Target, the small subunit of Escherichia coli acetolactate synthase isozyme 1: MQNTTHDNVILELTVRNHPGVMTHVCGLFARRAFNVEGILCLPIQDSDKSHIWLLVNDDQRLEQMISQIDKLEDVVKVQRNQSDPTMFNKIAVFFQ

Starting design, a 63-residue minibinder: PSKAELRQALKEAIEELGGEFTEKILDQLTDQMVENIRLGRYSLEYLYEHHNYPFFYSKKFNQ

Predicted starting complex, target first:
């Protein structure tokens, strides 16, 4: 059995529902060649905001990346989520 | 796996993450994923086109 998801972390973002917000967030990762392994995005009921959970590698540059995400105009909050990052695999099996 | 099984897996994952959702949002996400699985559409390009829409993406299956 290969344990391939150790060393991943989940970042949780709260963002404003403005056009292009997802492009800005994902573009920040792409410009720094950071791997985004999974994304879950949900609108927040009765608000103009959404939650985004990002499954990313636990890289030594991650704290700098978090700081840069926090500076994006449409990002209200960013934090590490404490959930087990392998939970994304429970959903991913449906794509096999 | 059935649509009902996928819906339950999504619900459990969102609850584990501490997310909040309505049944309508869960249904929308489930329907989107069923269609994407059927059509083989798991790309980040799809995500960029549907910002602020409930989405699930996994790079593991787009390689």
């Amino acid at each position: 059995m290969q344990n391939t998801t150790h060393d991943n972390v989940i970042l949780e973002l709260t963002v404003r529902n403005h056009p292009g917000v997802m492009t800005h967030v994902c573009g920040l990762f792409a410009r720094r060649a950071f791997n985004v392994e999974g994304i879950l995005c949900l609108p927040i009921q009765d608000s103009d905001k959404s939650h985004i959970w990002l499954l990313v590698n636990d890289d030594q540059r991650l704290e700098q990346m978090i700081s840069q995400i926090d500076k994006l105009e449409d990002v209200v909050k960013v934090q590490r989520n404490q959930s087990d990052p392998t939970m994304f695999n429970k959903i991913a099996v449906f794509f096999q | 796996p059935s649509k009902a099984e996928l819906r339950q897996a999504l619900k459990e994952a969102i609850e584990e993450l501490g997310g909040e959702f309505t049944e309508k949002i869960l249904d929308q996400l489930t329907d989107q994923m069923v269609e994407n699985i059927r059509l083989g559409r798991y790309s980040l390009e799809y995500l960029y086109e549907h910002h602020n829409y409930p989405f699930f993406y996994s790079k593991k299956f787009n390689q």

The site centers on a target strand running from Glu37 to Pro43, which pairs with a short binder strand. On one side lies a helical target surface bearing Met87, Phe88, Ile91, Phe94 and Phe95; on the other is a target helix bearing Met22, Thr23 and Cys26. All structures and binding effects here are computed, not measured. Every replacement is in the binder, and each mutant is compared with the baseline, the best design up to that point.

## Mutant 1: Tyr48Met

Tyr48Met is computed to be favorable and becomes the baseline. In the binder's third helix, tyrosine rests against target Thr23 and Cys26, whereas methionine meets Met22 and Cys26. A flexible, nonpolar side chain may suit this sulfur-rich patch better. Binder Phe55 also picks up target Met22, while binder Leu47 lets go of it.

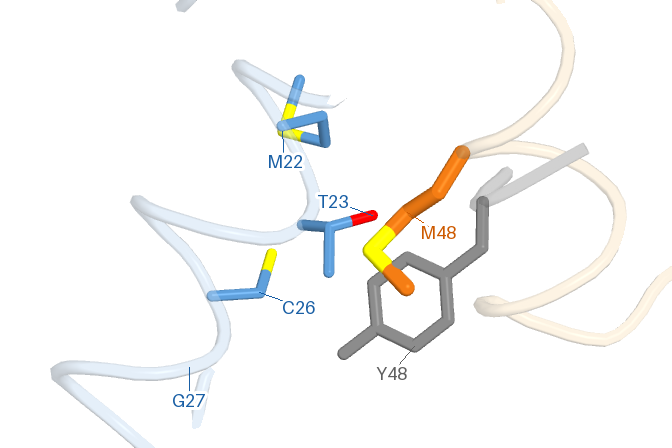
Tyr48Met, with the old side chain in gray, the new one in orange, and target Met22, Thr23 and Cys26 in blue. Each close-up shows one of several predicted models, with close polar atoms joined by dashes; the text goes by what most predictions agree on, which may be fewer bonds.

## Mutant 2: Gly19Val

Gly19Val gives a poorer predicted binder and is dropped. The loop glycine only grazes target Trp53. Valine packs against that ring, but nearby binder Leu17 loses its backbone hydrogen bond to target Asn81, suggesting that the loop must adjust to fit a side chain.

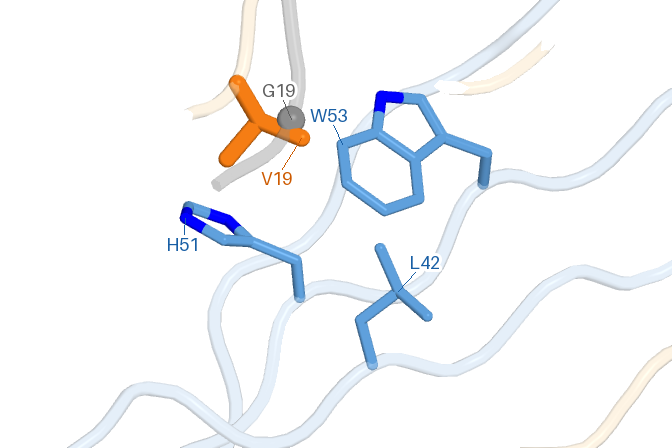
Gly19Val beside target Leu42, His51 and Trp53.

## Mutant 3: Ser58His

Ser58His is predicted to destabilize the complex, so serine stays. On the binder strand, serine makes little contact with the target. Histidine reaches target Phe88 and Ala92 and hydrogen-bonds to Asn89, yet binder Thr22, Leu29 and Asn36 lose contacts. The ring may fit only at the expense of packing elsewhere.

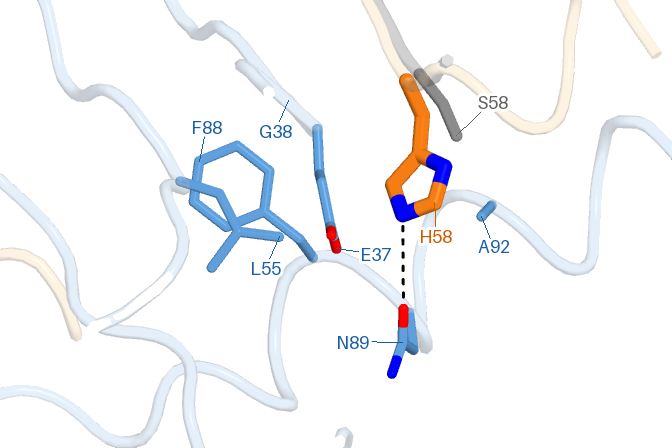
Ser58His among target Glu37, Phe88, Asn89 and Ala92.

## Mutant 4: Lys59Tyr

Lys59Tyr is computed to be unfavorable and is not kept. Just past the binder strand, either residue packs against target Glu37 and pairs with its backbone, but only lysine hydrogen-bonds to target Asn35. Losing that bond, along with a positive charge near the glutamate, is a plausible cost.

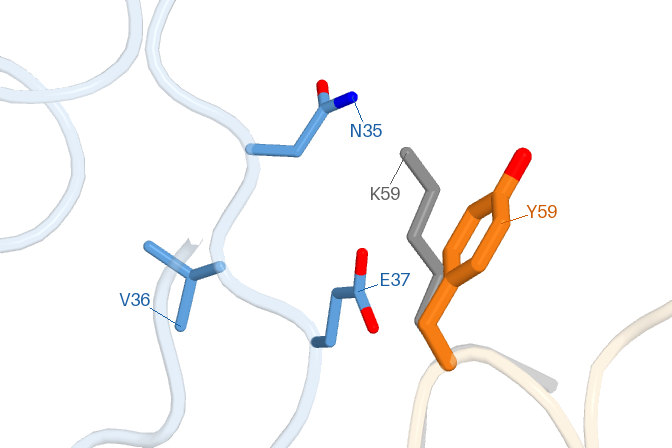
Lys59Tyr with target Asn35, Val36 and Glu37.

## Mutant 5: Phe56Met

With Phe56Met the design is a poorer predicted binder, and the baseline stands. Phenylalanine projects from the binder strand into a pocket of target Leu40, Phe88, Ile91 and Phe95. Methionine retains the others but misses Phe95, probably filling this aromatic pocket less well than a flat ring does.

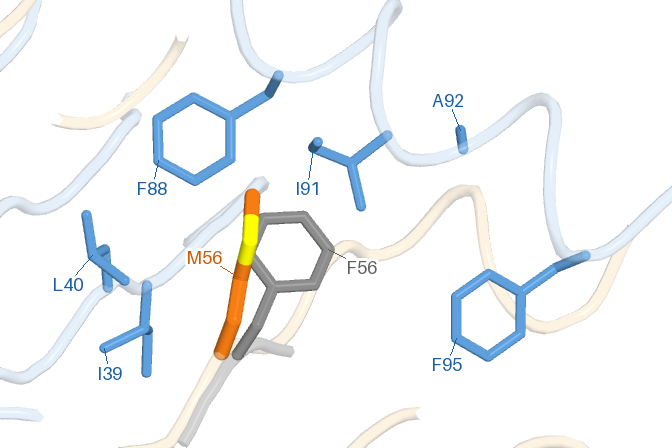
Phe56Met amid target Leu40, Phe88, Ile91 and Phe95.

## Mutant 6: Gly19Ile

Gly19Ile is predicted to destabilize the complex and is set aside. Like valine, isoleucine turns a glancing contact with target Trp53 into packing. However, binder Glu16 and Leu17 lose their backbone hydrogen bonds to target Ser83 and Asn81, respectively. Both branched residues seem to disturb the end of the binder's first helix.

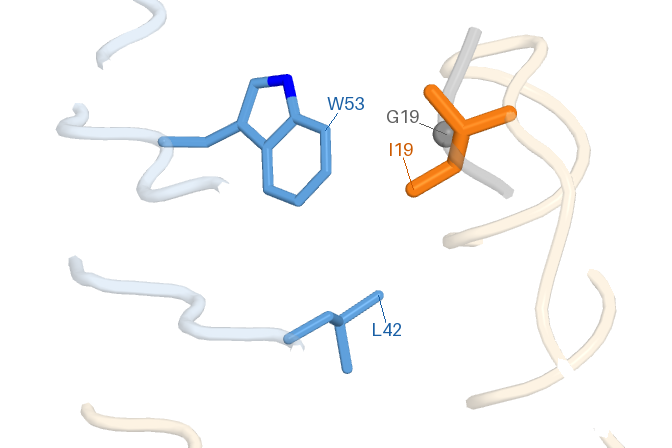
Gly19Ile next to target Leu42 and Trp53.

## Mutant 7: Pro1Leu, Pro54Ile, Phe56Trp

Together, Pro1Leu, Pro54Ile and Phe56Trp are computed to be unfavorable, and none is kept. At the binder's N-terminus, leucine adds target Val93 to the existing Phe94 contact. Binder Ile54 trades proline's packing against target Leu42 and Pro43 for a backbone bond with Cys41. Binder Trp56 lies along target Glu37 to Ile39, outside the pocket phenylalanine fills, and the binder sits differently. Tryptophan may be too large for the pocket, though its effect is not isolated.

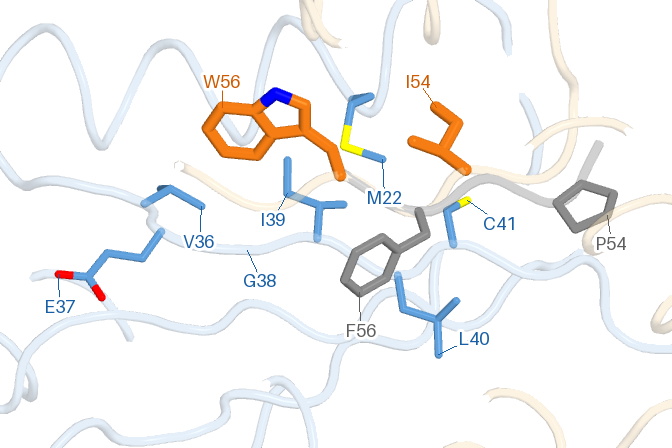
Phe56Trp and Pro54Ile with target Met22 and Val36 through Cys41.

## Mutant 8: Met33Val

Met33Val yields a poorer predicted binder and is discarded. Both residues touch target Phe95 from the binder's second helix, so the local contacts do not explain the result. Valine is shorter and branches at its beta carbon, which generally suits a helix less well.

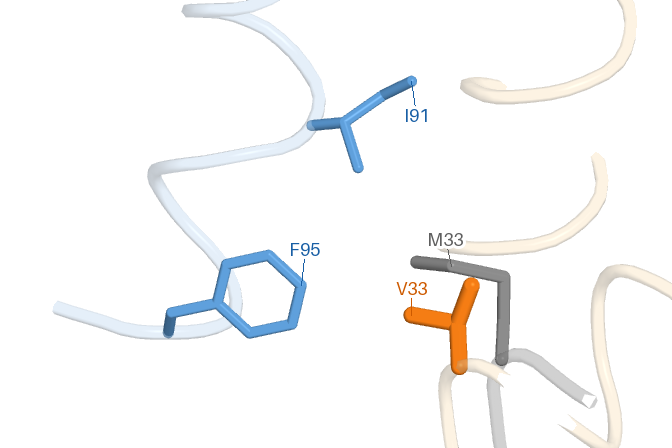
Met33Val near target Ile91 and Phe95.

## Mutant 9: Lys60Tyr

Lys60Tyr is predicted to destabilize the complex, leaving the baseline as it is. The loop lysine has no lasting target partner, while tyrosine packs against and hydrogen-bonds to target Glu37, and its backbone bonds to target Gln96. These gains do not account for the outcome; removing a positive charge near the glutamate may matter more.

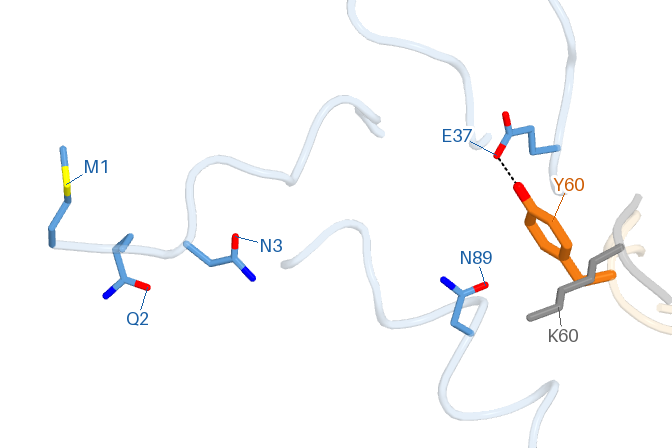
Lys60Tyr with target Glu37, Asn89 and Met1 through Asn3.

## Mutant 10: Leu29Ile, Pro54Thr, Phe61Ala

The combination of Leu29Ile, Pro54Thr and Phe61Ala is predicted to stabilize the complex, and all three join Met48 in the baseline. In the binder's second helix, position 29 switches from target Leu40 to Leu42. Just before the binder strand, threonine only brushes target Leu42 and Pro43, where proline packs. In the binder's tail, alanine keeps target Phe95 but gives up Ala92 and Gln96. Less bulk or a freer backbone may let the binder settle, but no single replacement can be credited.

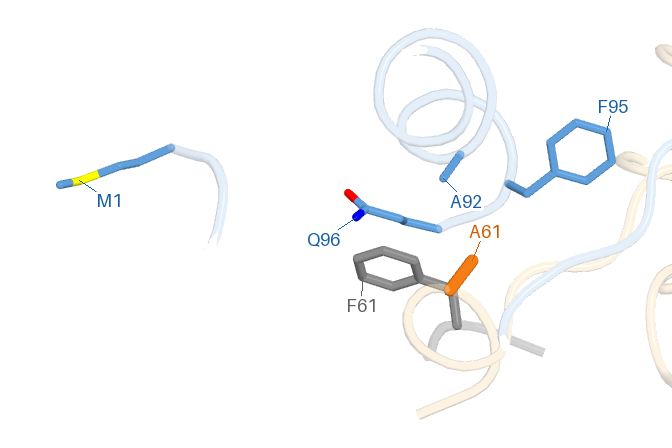
Phe61Ala alongside target Ala92, Phe95 and Gln96.

## Mutant 11: Lys59Tyr

On the updated baseline, Lys59Tyr is computed to be strongly unfavorable, and lysine remains. This time both the hydrogen bond to target Asn35 and the backbone pairing with Glu37 disappear, leaving tyrosine scarcely in contact. Binder Tyr53 also loses target Asn17 and His18. The lost pairing may explain why the penalty is larger than in mutant 4.

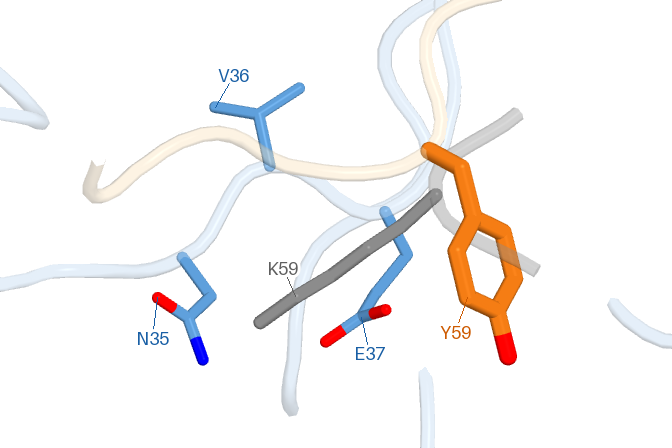
Lys59Tyr beside target Asn35, Val36 and Glu37.

## Mutant 12: Glu16Ser

Glu16Ser makes a poorer predicted binder and is not adopted. Near the end of the binder's first helix, glutamate lies against target Ser83 and Met87 and hydrogen-bonds to the backbone of Asp84. Serine preserves only the bond from its own backbone to target Ser83, and is probably too short for the rest.

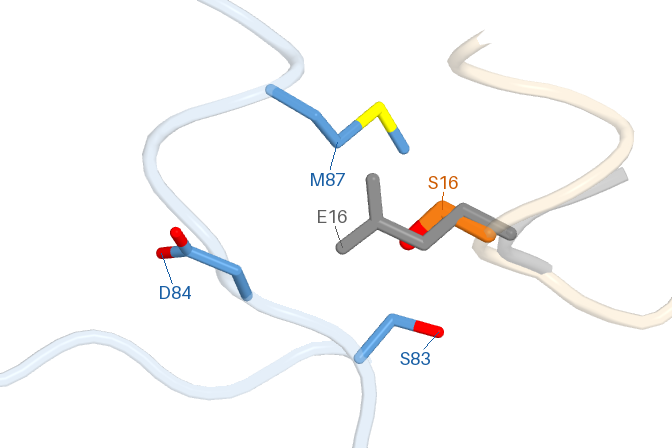
Glu16Ser with target Ser83, Asp84 and Met87.

## Mutant 13: Ala13Phe

The computed effect of Ala13Phe is unfavorable, so alanine stays. From the binder's first helix, alanine touches target Ile91; phenylalanine also reaches Leu40, Trp53, Met87 and Phe88. One turn along, however, binder Leu17 loses target Ile10 and its backbone bond to Asn81. The ring may crowd this neighbor out of position.

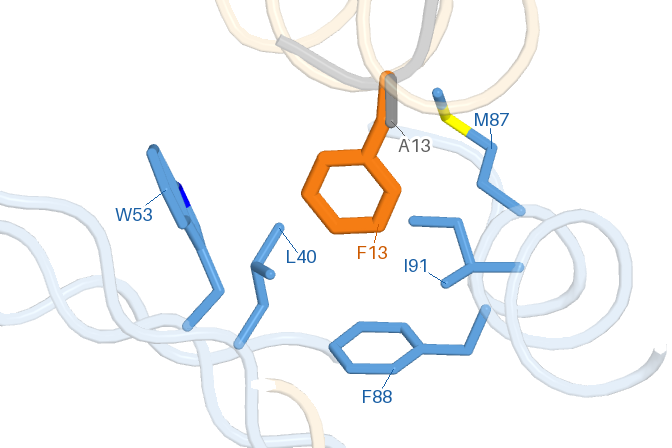
Ala13Phe among target Leu40, Trp53, Met87, Phe88 and Ile91.

## Mutant 14: Glu16Tyr, Tyr42Leu, Met48Tyr

Glu16Tyr, Tyr42Leu and Met48Tyr are jointly predicted to destabilize the complex and are dropped. Binder Tyr16 keeps glutamate's contacts and adds packing against target Asp84, while Leu42 in the binder loop still meets target Phe95. Binder Tyr48 retains target Thr23 and Cys26 and adds a backbone bond to the former. Elsewhere, binder Leu17, Ile37 and Ala61 lose hydrophobic contacts. The result agrees with the preference for methionine in mutant 1, but any of the three could contribute.

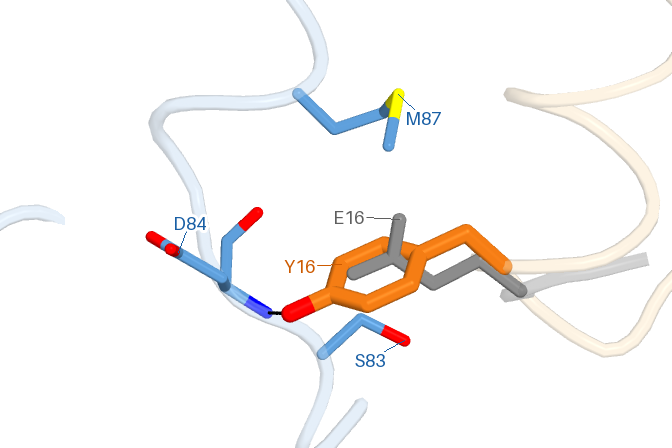
Glu16Tyr near target Ser83, Asp84 and Met87.

## Mutant 15: Met33Leu

Met33Leu produces a better predicted binder and is carried into the baseline. Leucine contacts target Phe95 just as methionine does. Binder Thr22 regains target Gln45 and binder His51 loses target Pro19, so the contacts offer no clear explanation. Leucine may combine the reach and helix preference that valine lacks with less flexibility than methionine.

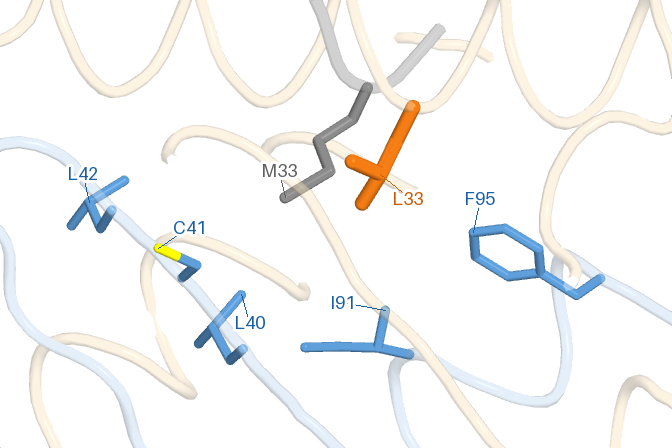
Met33Leu with target Leu40, Leu42, Ile91 and Phe95.

## Mutant 16: Ser58His

Ser58His, now on the Leu33 baseline, is computed to be unfavorable and is left out. Where serine makes only light contact, histidine again engages target Phe88, Asn89 and Ala92. Binder Leu33 loses target Phe95, and binder Thr22 loses target Gln45. The same outcome in two backgrounds suggests that bulk here unsettles the wider interface.

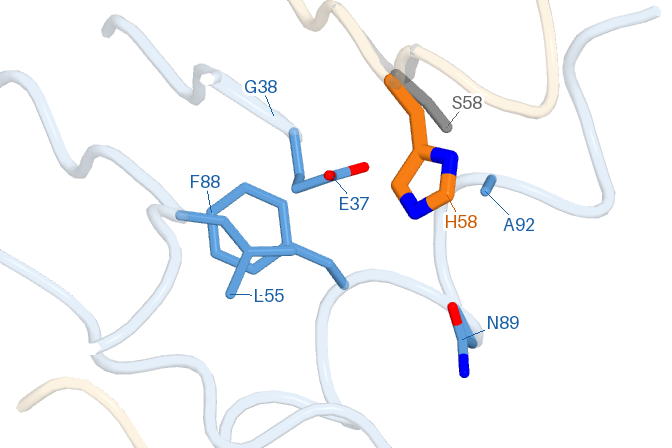
Ser58His beside target Gly38, Phe88, Asn89 and Ala92.

## Mutant 17: Leu17Pro, Ile37Tyr, Phe56Val

The mutant carrying Leu17Pro, Ile37Tyr and Phe56Val is a far poorer predicted binder and is discarded. Proline, which tends to disrupt helices, keeps none of leucine's contacts with target Ile10, Trp53, Asn81 and Met87. In the binder's second helix, Tyr37 loses target Phe94 but adds a hydrogen bond to the Phe95 backbone. Binder Val56 holds target Ile91 and Phe95 while losing Leu40, Phe88 and Ala92, and the binder moves on the target. Weakening two hydrophobic anchors at once is a likely cause, although their shares cannot be separated.

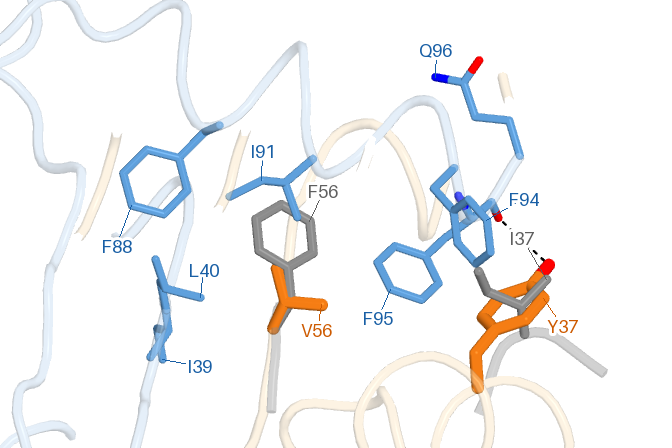
Phe56Val and Ile37Tyr with target Leu40, Phe88, Ile91, Phe94 and Phe95.

## Mutant 18: Tyr53Asn

Tyr53Asn is predicted to destabilize the complex, and tyrosine is retained. From the loop before the binder strand, tyrosine packs against target Asn17, hydrogen-bonds to the His18 backbone and pairs its own backbone with target Leu42. Asparagine touches only target Pro43, apparently lacking the length to bridge the target's loop and strand.

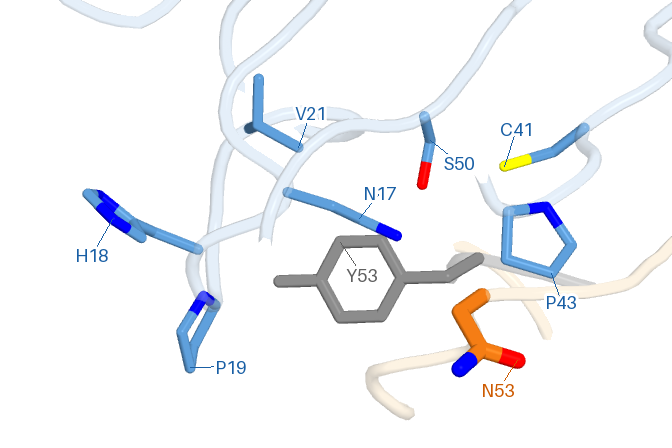
Tyr53Asn near target Asn17, His18, Pro19 and Pro43.

## Mutant 19: Leu17Asn, Tyr53Phe, Ser58Thr

As a set, Leu17Asn, Tyr53Phe and Ser58Thr are computed to be strongly unfavorable, and the baseline is unchanged. The binder cannot be placed reliably, so only the old contacts give clues. Asparagine puts a polar group where leucine meets target Ile10, Trp53 and Met87. Phenylalanine lacks the hydroxyl that bonds to target His18, and threonine adds a branch at a lightly contacting strand position. Any of these could contribute.

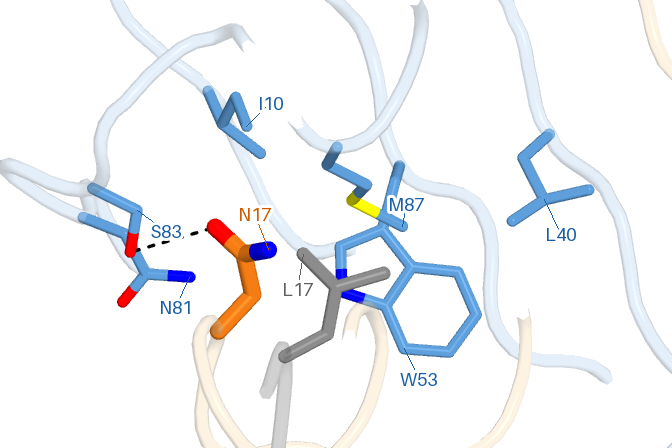
Leu17Asn with target Ile10, Trp53, Asn81 and Met87.

## The final design

The best design overall is mutant 15, which carries Leu29Ile, Met33Leu, Tyr48Met, Pro54Thr and Phe61Ala. It is a far better predicted binder than the start, and its interface is modelled with confidence.

Final sequence: PSKAELRQALKEAIEELGGEFTEKILDQITDQLVENIRLGRYSLEYLMEHHNYTFFYSKKANQ

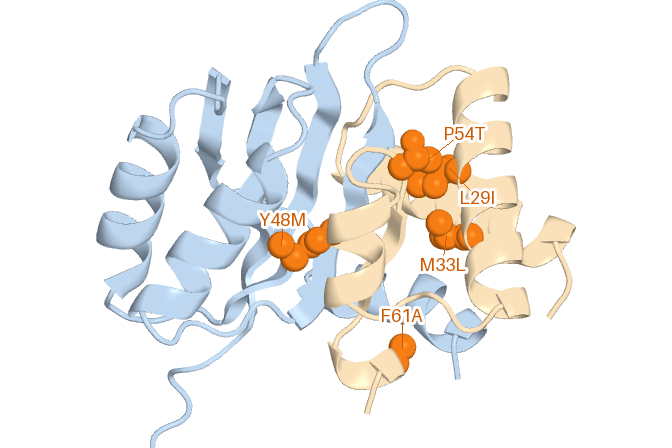
The whole final complex, with the target in pale blue, the binder in pale orange and side chains that differ from the start as orange spheres.

## What the target wants

The predictions favor a binder that pairs with the target strand, through backbone bonds from binder Phe55, Tyr57 and Lys59 to target Cys41, Ile39 and Glu37, respectively. Long side chains with polar tips flank this pairing: binder Tyr53 reaches target Asn17 and His18, and binder Lys59 reaches target Asn35.

The main hydrophobic anchor appears to be binder Phe56, in the pocket of target Leu40, Phe88, Ile91, Ala92 and Phe95. Binder Leu17 looks like another, against target Ile10, Trp53 and Met87, though it is only replaced in combinations. The predictions also prefer leucine at binder position 33 against target Phe95, methionine over tyrosine at 48 against target Cys26, and glutamate over serine at 16 beside target Ser83 and Met87.

They disfavor added bulk at binder Ala13, Gly19 and Ser58, tyrosine in place of binder Lys59 or Lys60, and valine at 33. Several of these replacements gain local contacts yet give poorer predicted binders, so a larger side chain has to be judged by what happens across the rest of the interface.